The target was 4-hydroxybenzoyl-CoA thioesterase from Pseudomonadota.

Target sequence: MHFRMPQKVTFKYCDPAGMVFYPRYFEMINDAIEAMFDAVLGWPFEEIHKDRSVPTAAIEVRFDAPSRHGDLLHLDLTLMRIGRTSMALQSQAACAAETRFRAEQTLVCVGPDGRPEPWPDPVRDKVTKLLEGRP

Starting antibody Fv, with heavy (HC) and light (LC) chains each numbered sequentially: VH: QITLKESGPTLVKPTQTLTLTCTVSGFSLTKYSVHWIRQPPGKALEWLGVIRPNGIKYYNAAFMSRLTITKDNSKNQVVLTMNNMDPVDTATYYCARSLGIALDLDYWGQGTLVTVSS VL: DIQMTQSPSSLSASVGDRVTITCKASQDILIFLAWYQQKPGKAPKLLIYDADDRHTGVPDRFSGSGYGTDFTFTISSLQPEDIATYFCQQYLSIPYTFGQGTKLEIK

Predicted structure:
């Protein structure tokens, strides 16, 4: 794993029975990705959004077990591949040792016209080092 | 070294069930998807289905009623089962892998020709 | 299903020529297109993924471009070993359909 984000299940994520309503996991995933871009890739979303964006082009999620109000989750992000304009990553949320969801997604770097554009070289270099496990 | 190898019968009679095994090496079935694709002689490739790292399966609707894909992660095996074979199902059958939801097929097996005839 | 239509269905060219093959999707597939090379009696080999990324070990003379519905595959300088059939494949939605193929021959 390349980035870990702690996430407490607060009231706003839950249905009336105190369980996470599944669309809220997508908010958690997106928040973790934003944090990773800032902390690990050095390219925070507020800089990206000046002239481009990083939309999710495809996502698949498996919900392994329910989460409840008060649970302490950690979201683990793992970079899998970087192409010229695309990036594949996985995310996993667990509470203690129990997996709660797993996701895989493709991000695409797009310009102001919505067409794919290359990742900046500094971002590509950082992802490449992580994929290689370089010291 | 990444390898995939298809094994199973090369001759099947009409109405019989085909079972093919894809044995993989050099990668984990918990990280890569395995697809089955076939190619009738002289024709285009047909995508049959995929089994994902998490065990979820997707099938081509044209074959869904008679197609099953299963796997055993510890044995490095992915199994295709196709019921009610017909002579039009004569083709070379391939297994191939993809990285998670990145669904380009980066490594393929050599393929096995399955002939369906009396 | 998304249909993939390749043009031309066959092509004859000389060593050193620039070769261009096109693939048209029946609906928008974003970047989710791959190009494969298949030699007679062999399994397909991935050349290009995500429309324009070369797979590891693929020579620089092979390239791809496109976005949406119209995609192009190019061999910048044809070599004798490039004689094969070339297929595109979309992988946005199941079934992940292939083009009918383009057979490339040497004059």
């Amino acid at each position: 794993m390349h980035f870990r984000m702690p996430q407490k299940v607060t009231f706003k994520y839950c249905d009336p029975a105190g369980m996470v309503f599944y669309p809220r996991y997508f908010e958690m995933i997106n928040d973790a990705i934003e944090a990773m871009f800032d902390a690990v890739l050095g390219w925070p979303f507020e800089e990206i959004h000046k002239d481009r964006s990083v939309p999710t082009a495809a996502i698949e999620v498996r919900f392994d077990a329910p989460s409840r109000h008060g649970d302490l989750l950690h979201l683990d992000l793992t970079l899998m591949r970087i192409g010229r304009t695309s990036m594949a990553l996985q995310s996993q949320a667990a509470c203690a040792a129990e997996t709660r969801f797993r996701a895989e997604q493709t991000l695409v770097c797009v310009g102001p016209d919505g067409r794919p554009e290359p990742w900046p070289d500094p971002v590509r270099d950082k992802v490449t080092k992580l994929l290689e496990g370089r010291p | 070294q990444i390898t995939l190898k298809e094994s199973g019968p090369t001759l099947v009679k009409p109405t019989q069930t085909l079972t093919l095994t894809c044995t993989v090496s050099g990668f984990s079935l918990t990280k890569y998807s395995v697809h089955w694709i076939r190619q009738p002689p002289g024709k285009a490739l047909e995508w049959l289905g995929v089994i994902r790292p998490n065990g979820i399966k997707y099938y081509n609707a044209a074959f869904m009623s008679r197609l099953t894909i299963t796997k055993d992660n510890s044995k490095n095996q992915v199994v295709l089962t196709m019921n009610n074979m017909d002579p039009v199902d004569t083709a070379t059958y391939y297994c191939a892998r993809s990285l998670g939801i990145a669904l380009d097929l980066d490594y393929w097996g050599q393929g096995t020709l399955v002939t369906v005839s009396s | 299903d998304i249909q993939m239509t390749q043009s031309p269905s066959s092509l004859s060219a000389s060593v050193g020529d620039r070769v261009t093959i096109t693939c048209k999707a029946s609906q928008d597939i974003l970047i989710f297109l791959a190009w494969y090379q298949q030699k007679p009696g062999k399994a397909p080999k991935l050349l290009i993924y995500d429309a324009d990324d070369r797979h590891t070990g693929v020579p620089d003379r092979f390239s791809g471009s496109g976005y949406g519905t119209d995609f192009t595959f190019t061999i910048s300088s044809l070599q004798p070993e490039d004689i094969a059939t070339y297929f595109c494949q979309q992988y946005l939605s199941i079934p992940y359909t292939f083009g009918q193929g383009t057979k490339l021959e040497i004059k």

Every structure and binding effect described here was predicted by computation rather than measured.

Variant HC Asp104→Pro behaved, in prediction, as a far weaker binder than the starting design, which served as the reference. The aspartate, in CDR-H3, had formed a salt bridge with target Arg81; with proline, the antibody could not be placed reliably on the target. Proline removes the charge and also restricts the backbone, so either effect could have been responsible.

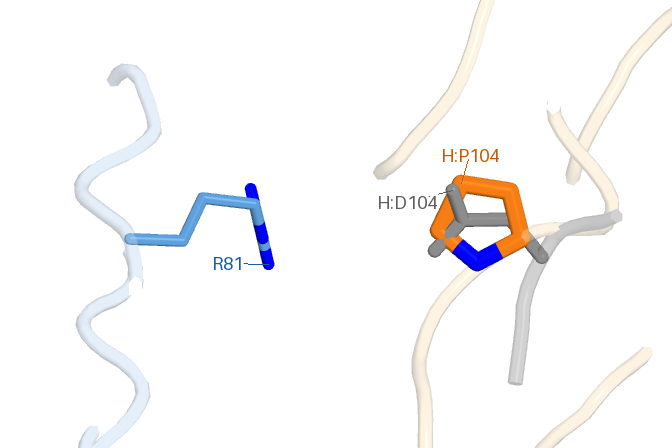
HC Asp104→Pro beside target Arg81, with the old side chain in gray, the new one in orange and the target residue in blue. The close-ups each come from a single predicted structure, whose polar contacts are dashed; only those that persist from model to model count as bonds in the text.

For the LC Tyr49→Asp variant, binding was expected to be much weaker than the reference's. This framework tyrosine had rested against target Arg81, and the variant gave no dependable model of the complex. Although aspartate might seem a natural partner for arginine, its short side chain probably could not replace the broad surface of an aromatic ring.

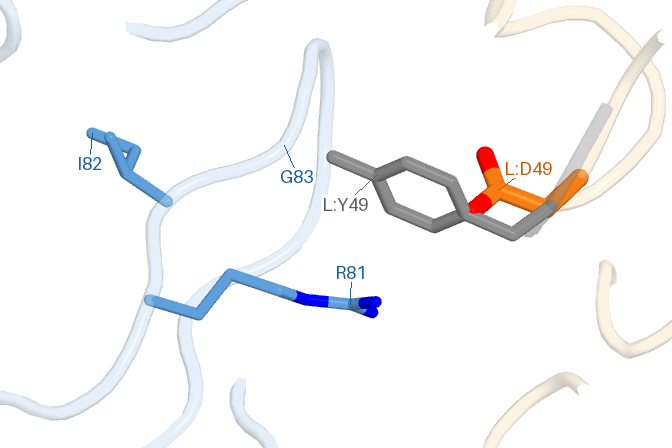
LC Tyr49→Asp with target Arg81, Ile82 and Gly83.

With HC Pro53→Asp and LC Phe32→Ser together, predicted binding suffered greatly. The CDR-H2 proline had only grazed target Glu104, while the CDR-L1 phenylalanine had covered target Ala57 and Thr106. No trustworthy bound arrangement emerged. Repulsion between acids and the loss of aromatic packing were both plausible causes, but could not be separated.

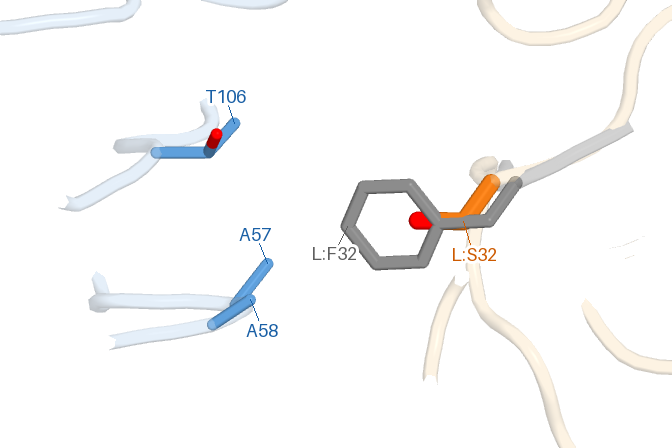
LC Phe32→Ser with target Ala57, Ala58 and Thr106.

With HC Leu99→Phe, computed binding went down. The CDR-H3 leucine had lain against target Met80 and Arg81, whereas the variant's placement was too uncertain to assign contacts. Both side chains are hydrophobic, which suggested that the difficulty lay in phenylalanine's size or shape.

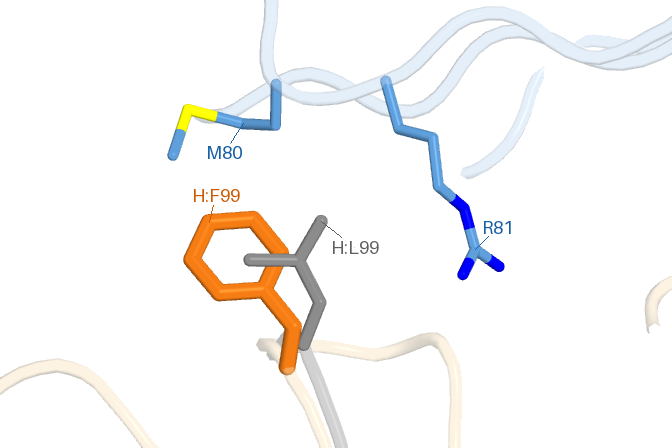
HC Leu99→Phe with target Met80 and Arg81.

Variant LC Asp52→Gln was modelled as a compromised binder. In CDR-L2, glutamine still touched target Arg84 but could not keep the aspartate's salt bridge to it. CDR-L1 gained packing against target Ala57, Ala58 and Val108, while HC Asn54 lost its packing against target Arg62. The charge pairing appeared to be worth more than the added surface contact.

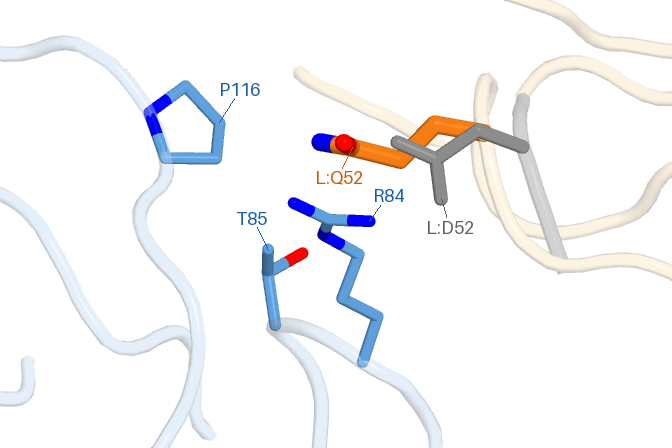
LC Asp52→Gln with target Arg84, Thr85 and Pro116.

For the variant combining HC Leu99→His and HC Ile101→Val, expected binding was on par with that of the reference, which was retained. Histidine made no lasting contact with the target. Valine, also in CDR-H3, kept the backbone hydrogen bond to target Glu104 and the packing against Glu104 and Gln105, but no longer reached the target strand from Ala58 to Glu60. LC Phe32 picked up contact with target Ala58, perhaps compensating in part. The leucine's packing seemed dispensable.

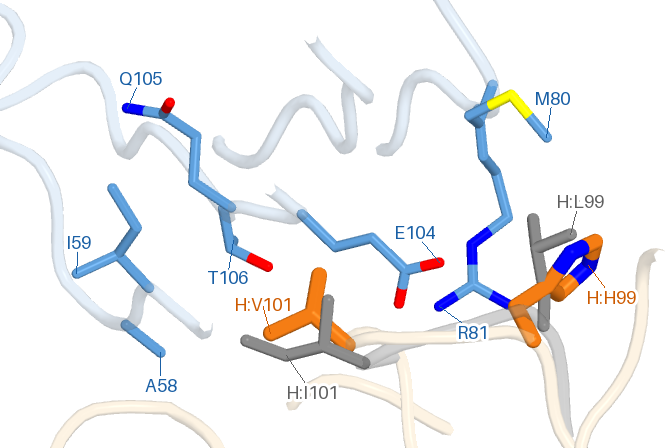
HC Leu99→His and HC Ile101→Val with target residues including Ala58, Met80, Arg81 and Glu104.

On combining HC Lys31→Glu with HC Leu99→Ala, predicted binding improved greatly, and this variant became the reference. The CDR-H1 lysine had had no stable partner; glutamate formed a salt bridge with target Arg134 and a backbone hydrogen bond to target Gln90. Alanine only brushed target Met80 and Glu104. Elsewhere, HC Ile2 and HC Phe27 settled against target Pro135 and HC Tyr32 against target Met80, although LC Asp52 lost its packing against target Arg84.

The charge reversal may have engaged the target's C-terminal tail, and the smaller side chain at HC 99 may have let the heavy chain sit closer. Neither substitution was tested alone, so the gain belonged to the pair.

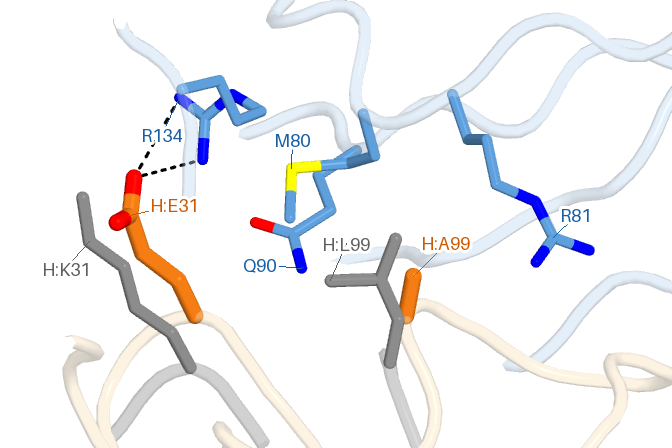
HC Lys31→Glu and HC Leu99→Ala with target Met80, Arg81, Gln90 and Arg134.

With HC Tyr58→His, computed binding went up, and the substitution was carried forward. Like the tyrosine, this CDR-H2 histidine lay against target Glu60 and hydrogen-bonded to it. The visible difference was that nearby HC Ile56 now met the same glutamate. A smaller ring may have allowed a closer fit, though the histidine's own contacts did not explain the gain.

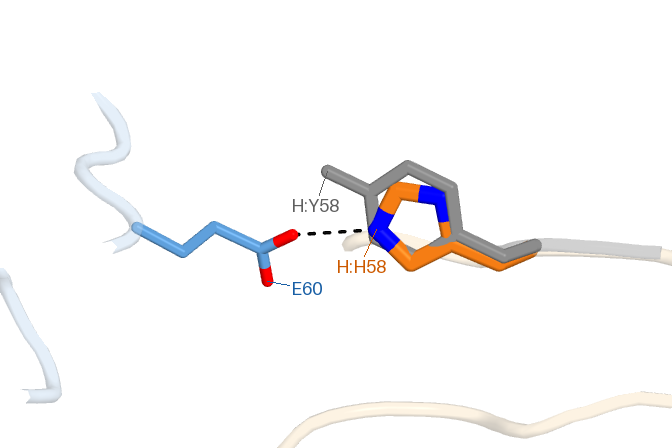
HC Tyr58→His with target Glu60.

Variant HC Leu103→Val behaved in the models as a binder equivalent to the reference and was not kept. The CDR-H3 leucine had nestled against target Arg81 and Ala88, which the shorter valine merely skimmed, along with target Thr106. HC Ala99 gained contact with target Arg81 and LC Phe32 with target Val108, while LC Tyr49 lost contact with target Gly83. These shifts apparently balanced out.

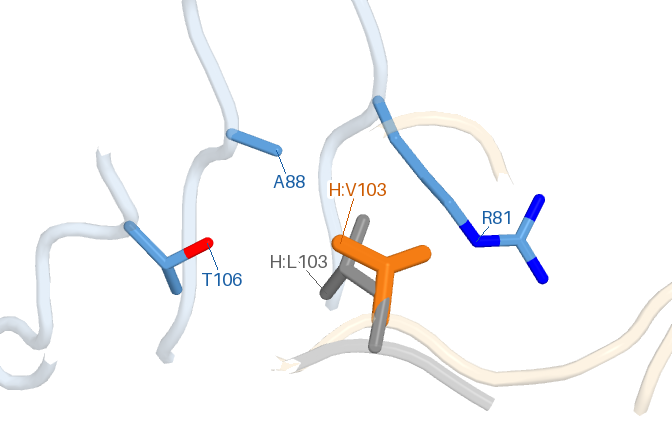
HC Leu103→Val with target Arg81, Ala88 and Thr106.

For the variant carrying HC Tyr32→Val and HC Gly55→Ser, binding was expected to be far weaker than the reference's. The CDR-H1 tyrosine had contacted target Met80 and Pro135 and hydrogen-bonded to the proline's backbone. Valine maintained none of this, and HC Arg97 also lost its hydrogen bond to that backbone. In CDR-H2, serine was as marginal a neighbour of target Arg62 as glycine had been. The contacts pointed to a loosened hold on the tail, although replacing glycine could also have strained the loop.

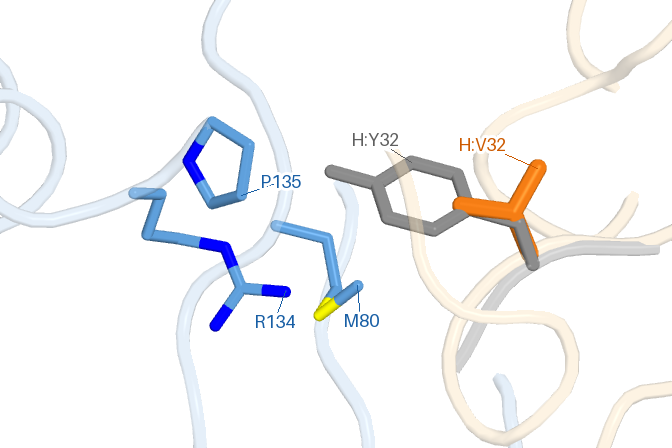
HC Tyr32→Val with target Met80, Arg134 and Pro135.

In the case of HC Arg52→Leu with HC Pro53→Thr, both in CDR-H2, predicted binding suffered severely. Leucine touched target Glu60 but could not reproduce the arginine's salt bridge, while threonine gained hydrogen bonds to target Glu104. HC His58 lost its packing against target Glu60, as did HC Ile101 against target Ile59 and Glu60. A likely reading was that this acidic patch needed a positive partner, though the threonine's share remained unknown.

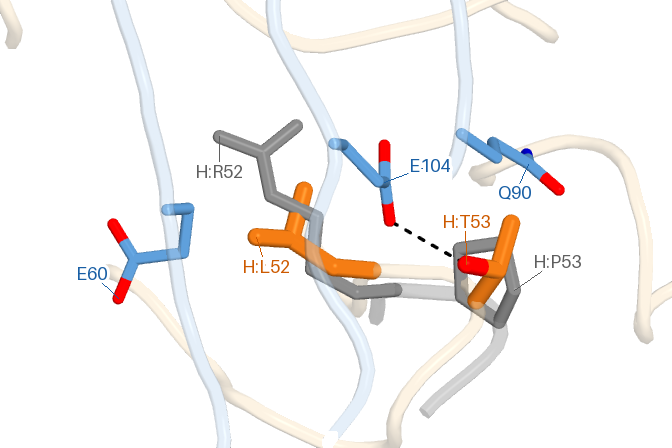
HC Arg52→Leu and HC Pro53→Thr with target Glu60, Gln90 and Glu104.

With HC Arg97→Trp and HC Ile101→Gln, both in CDR-H3, computed binding went down sharply. Tryptophan leaned on target Pro135 in place of the arginine's hydrogen bond to its backbone. Glutamine made backbone hydrogen bonds to target Glu104 and Thr106, but gave up the isoleucine's packing against target Ile59, Glu60 and Gln105. Target Pro135 also lost its contact with HC Phe27 and its hydrogen bond from HC Tyr32. New links from HC Tyr32 to target Arg134 and from HC Asp106 to target Arg81 seemingly could not make up the difference, and either substitution might have done the damage.

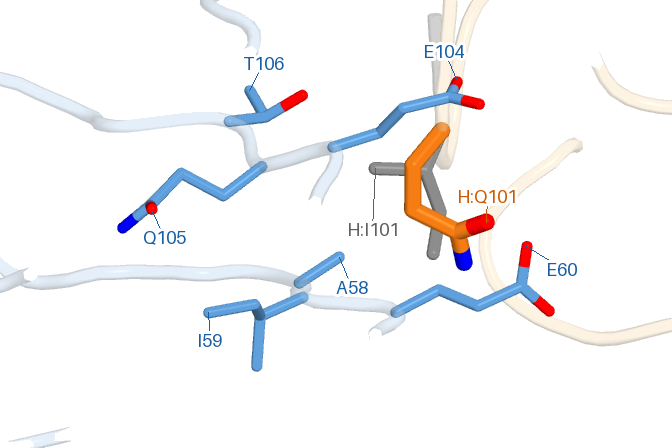
HC Ile101→Gln with target Ala58 to Glu60 and Glu104 to Thr106.

The variant with HC Tyr32→Phe and HC Ile56→Tyr was predicted to be a badly compromised binder. Phenylalanine stayed against target Met80 but, lacking a hydroxyl, lost the hydrogen bond to target Pro135, and the packing there went too. The new CDR-H2 tyrosine contacted target Glu60 and Arg62 just as isoleucine had. This suggested that the hydroxyl at HC 32 mattered, without excluding a cost from the added bulk at HC 56.

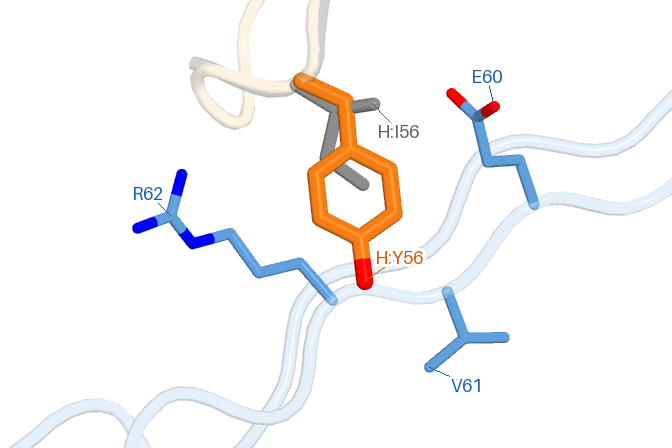
HC Ile56→Tyr with target Glu60, Val61 and Arg62.

For the HC Pro53→Phe variant, binding was expected to be stronger than the reference's, and it became the new reference. Proline had contacted only target Glu104, whereas phenylalanine spread across target Gln90, Arg102, Ala103 and Glu104. Around it, HC Arg52 added a salt bridge to target Glu104, HC Asn54 a hydrogen bond to the backbone of target Arg102, and HC Tyr32 a hydrogen bond to target Arg134. Long polar side chains have nonpolar stems, and on these strands they probably offered the ring a broad surface.

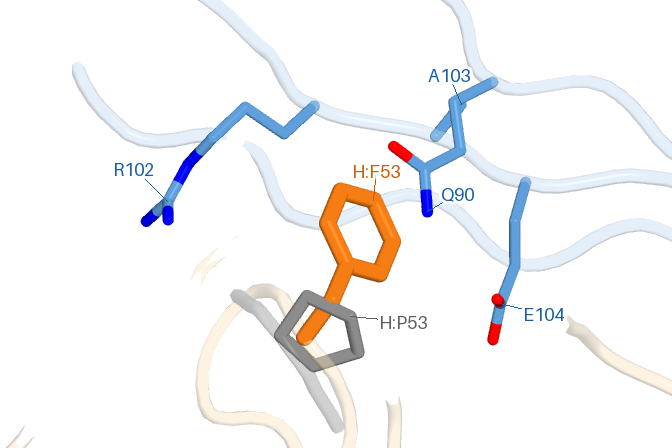
HC Pro53→Phe with target Gln90, Arg102, Ala103 and Glu104.

As for LC His55→Glu, predicted binding was essentially unaffected, and the reference stood. Neither residue at this CDR-L2 position made persistent contact with the target, so the added charge presumably had nothing to pair with.

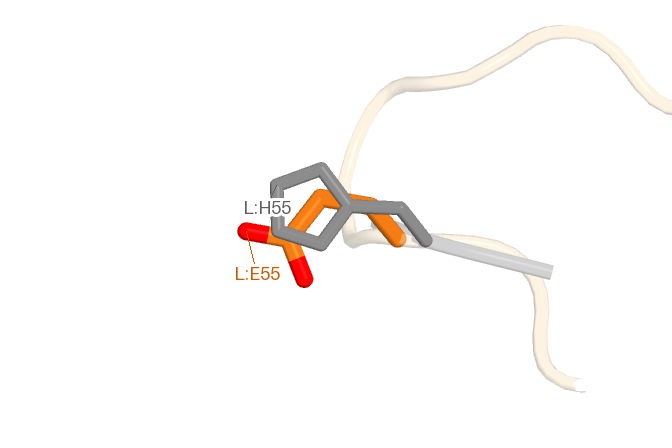
LC His55→Glu, with no target residue near enough to be drawn.

The best design overall carried HC Lys31→Glu, HC Pro53→Phe, HC Tyr58→His and HC Leu99→Ala, with the light chain unchanged. Its interface was modelled with confidence, and it was predicted to bind far better than the starting design.

Final sequence: VH: QITLKESGPTLVKPTQTLTLTCTVSGFSLTEYSVHWIRQPPGKALEWLGVIRFNGIKHYNAAFMSRLTITKDNSKNQVVLTMNNMDPVDTATYYCARSAGIALDLDYWGQGTLVTVSS VL: DIQMTQSPSSLSASVGDRVTITCKASQDILIFLAWYQQKPGKAPKLLIYDADDRHTGVPDRFSGSGYGTDFTFTISSLQPEDIATYFCQQYLSIPYTFGQGTKLEIK

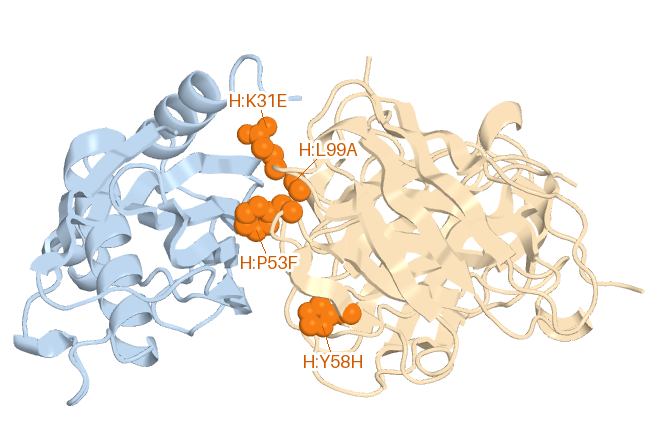
The final complex, with the target in pale blue, the antibody in pale orange and the substituted side chains as orange spheres.

The predictions favored a binder that matched the target's charges patch by patch. Acids at HC 104 and LC 50 met target Arg81, an acid at LC 52 met target Arg84, and glutamate at HC 31 met target Arg134. Arginine at HC 52 answered target Glu60 and Glu104, supported by histidine at HC 58.

They also favored aromatic rings at HC 53, LC 32 and LC 49, a branched hydrophobic residue at HC 101 against the target's strands, and hydrogen-bond donors for the tail, supplied by HC Tyr32 and HC Arg97. Several of these preferences rested on paired substitutions and were correspondingly less certain. Alanine sufficed at HC 99, while HC 103 and LC 55 tolerated the changes tried. The models disfavored removing salt-bridge partners, placing phenylalanine at HC 99, and exchanging a well-seated ring for a short side chain, even one of complementary charge.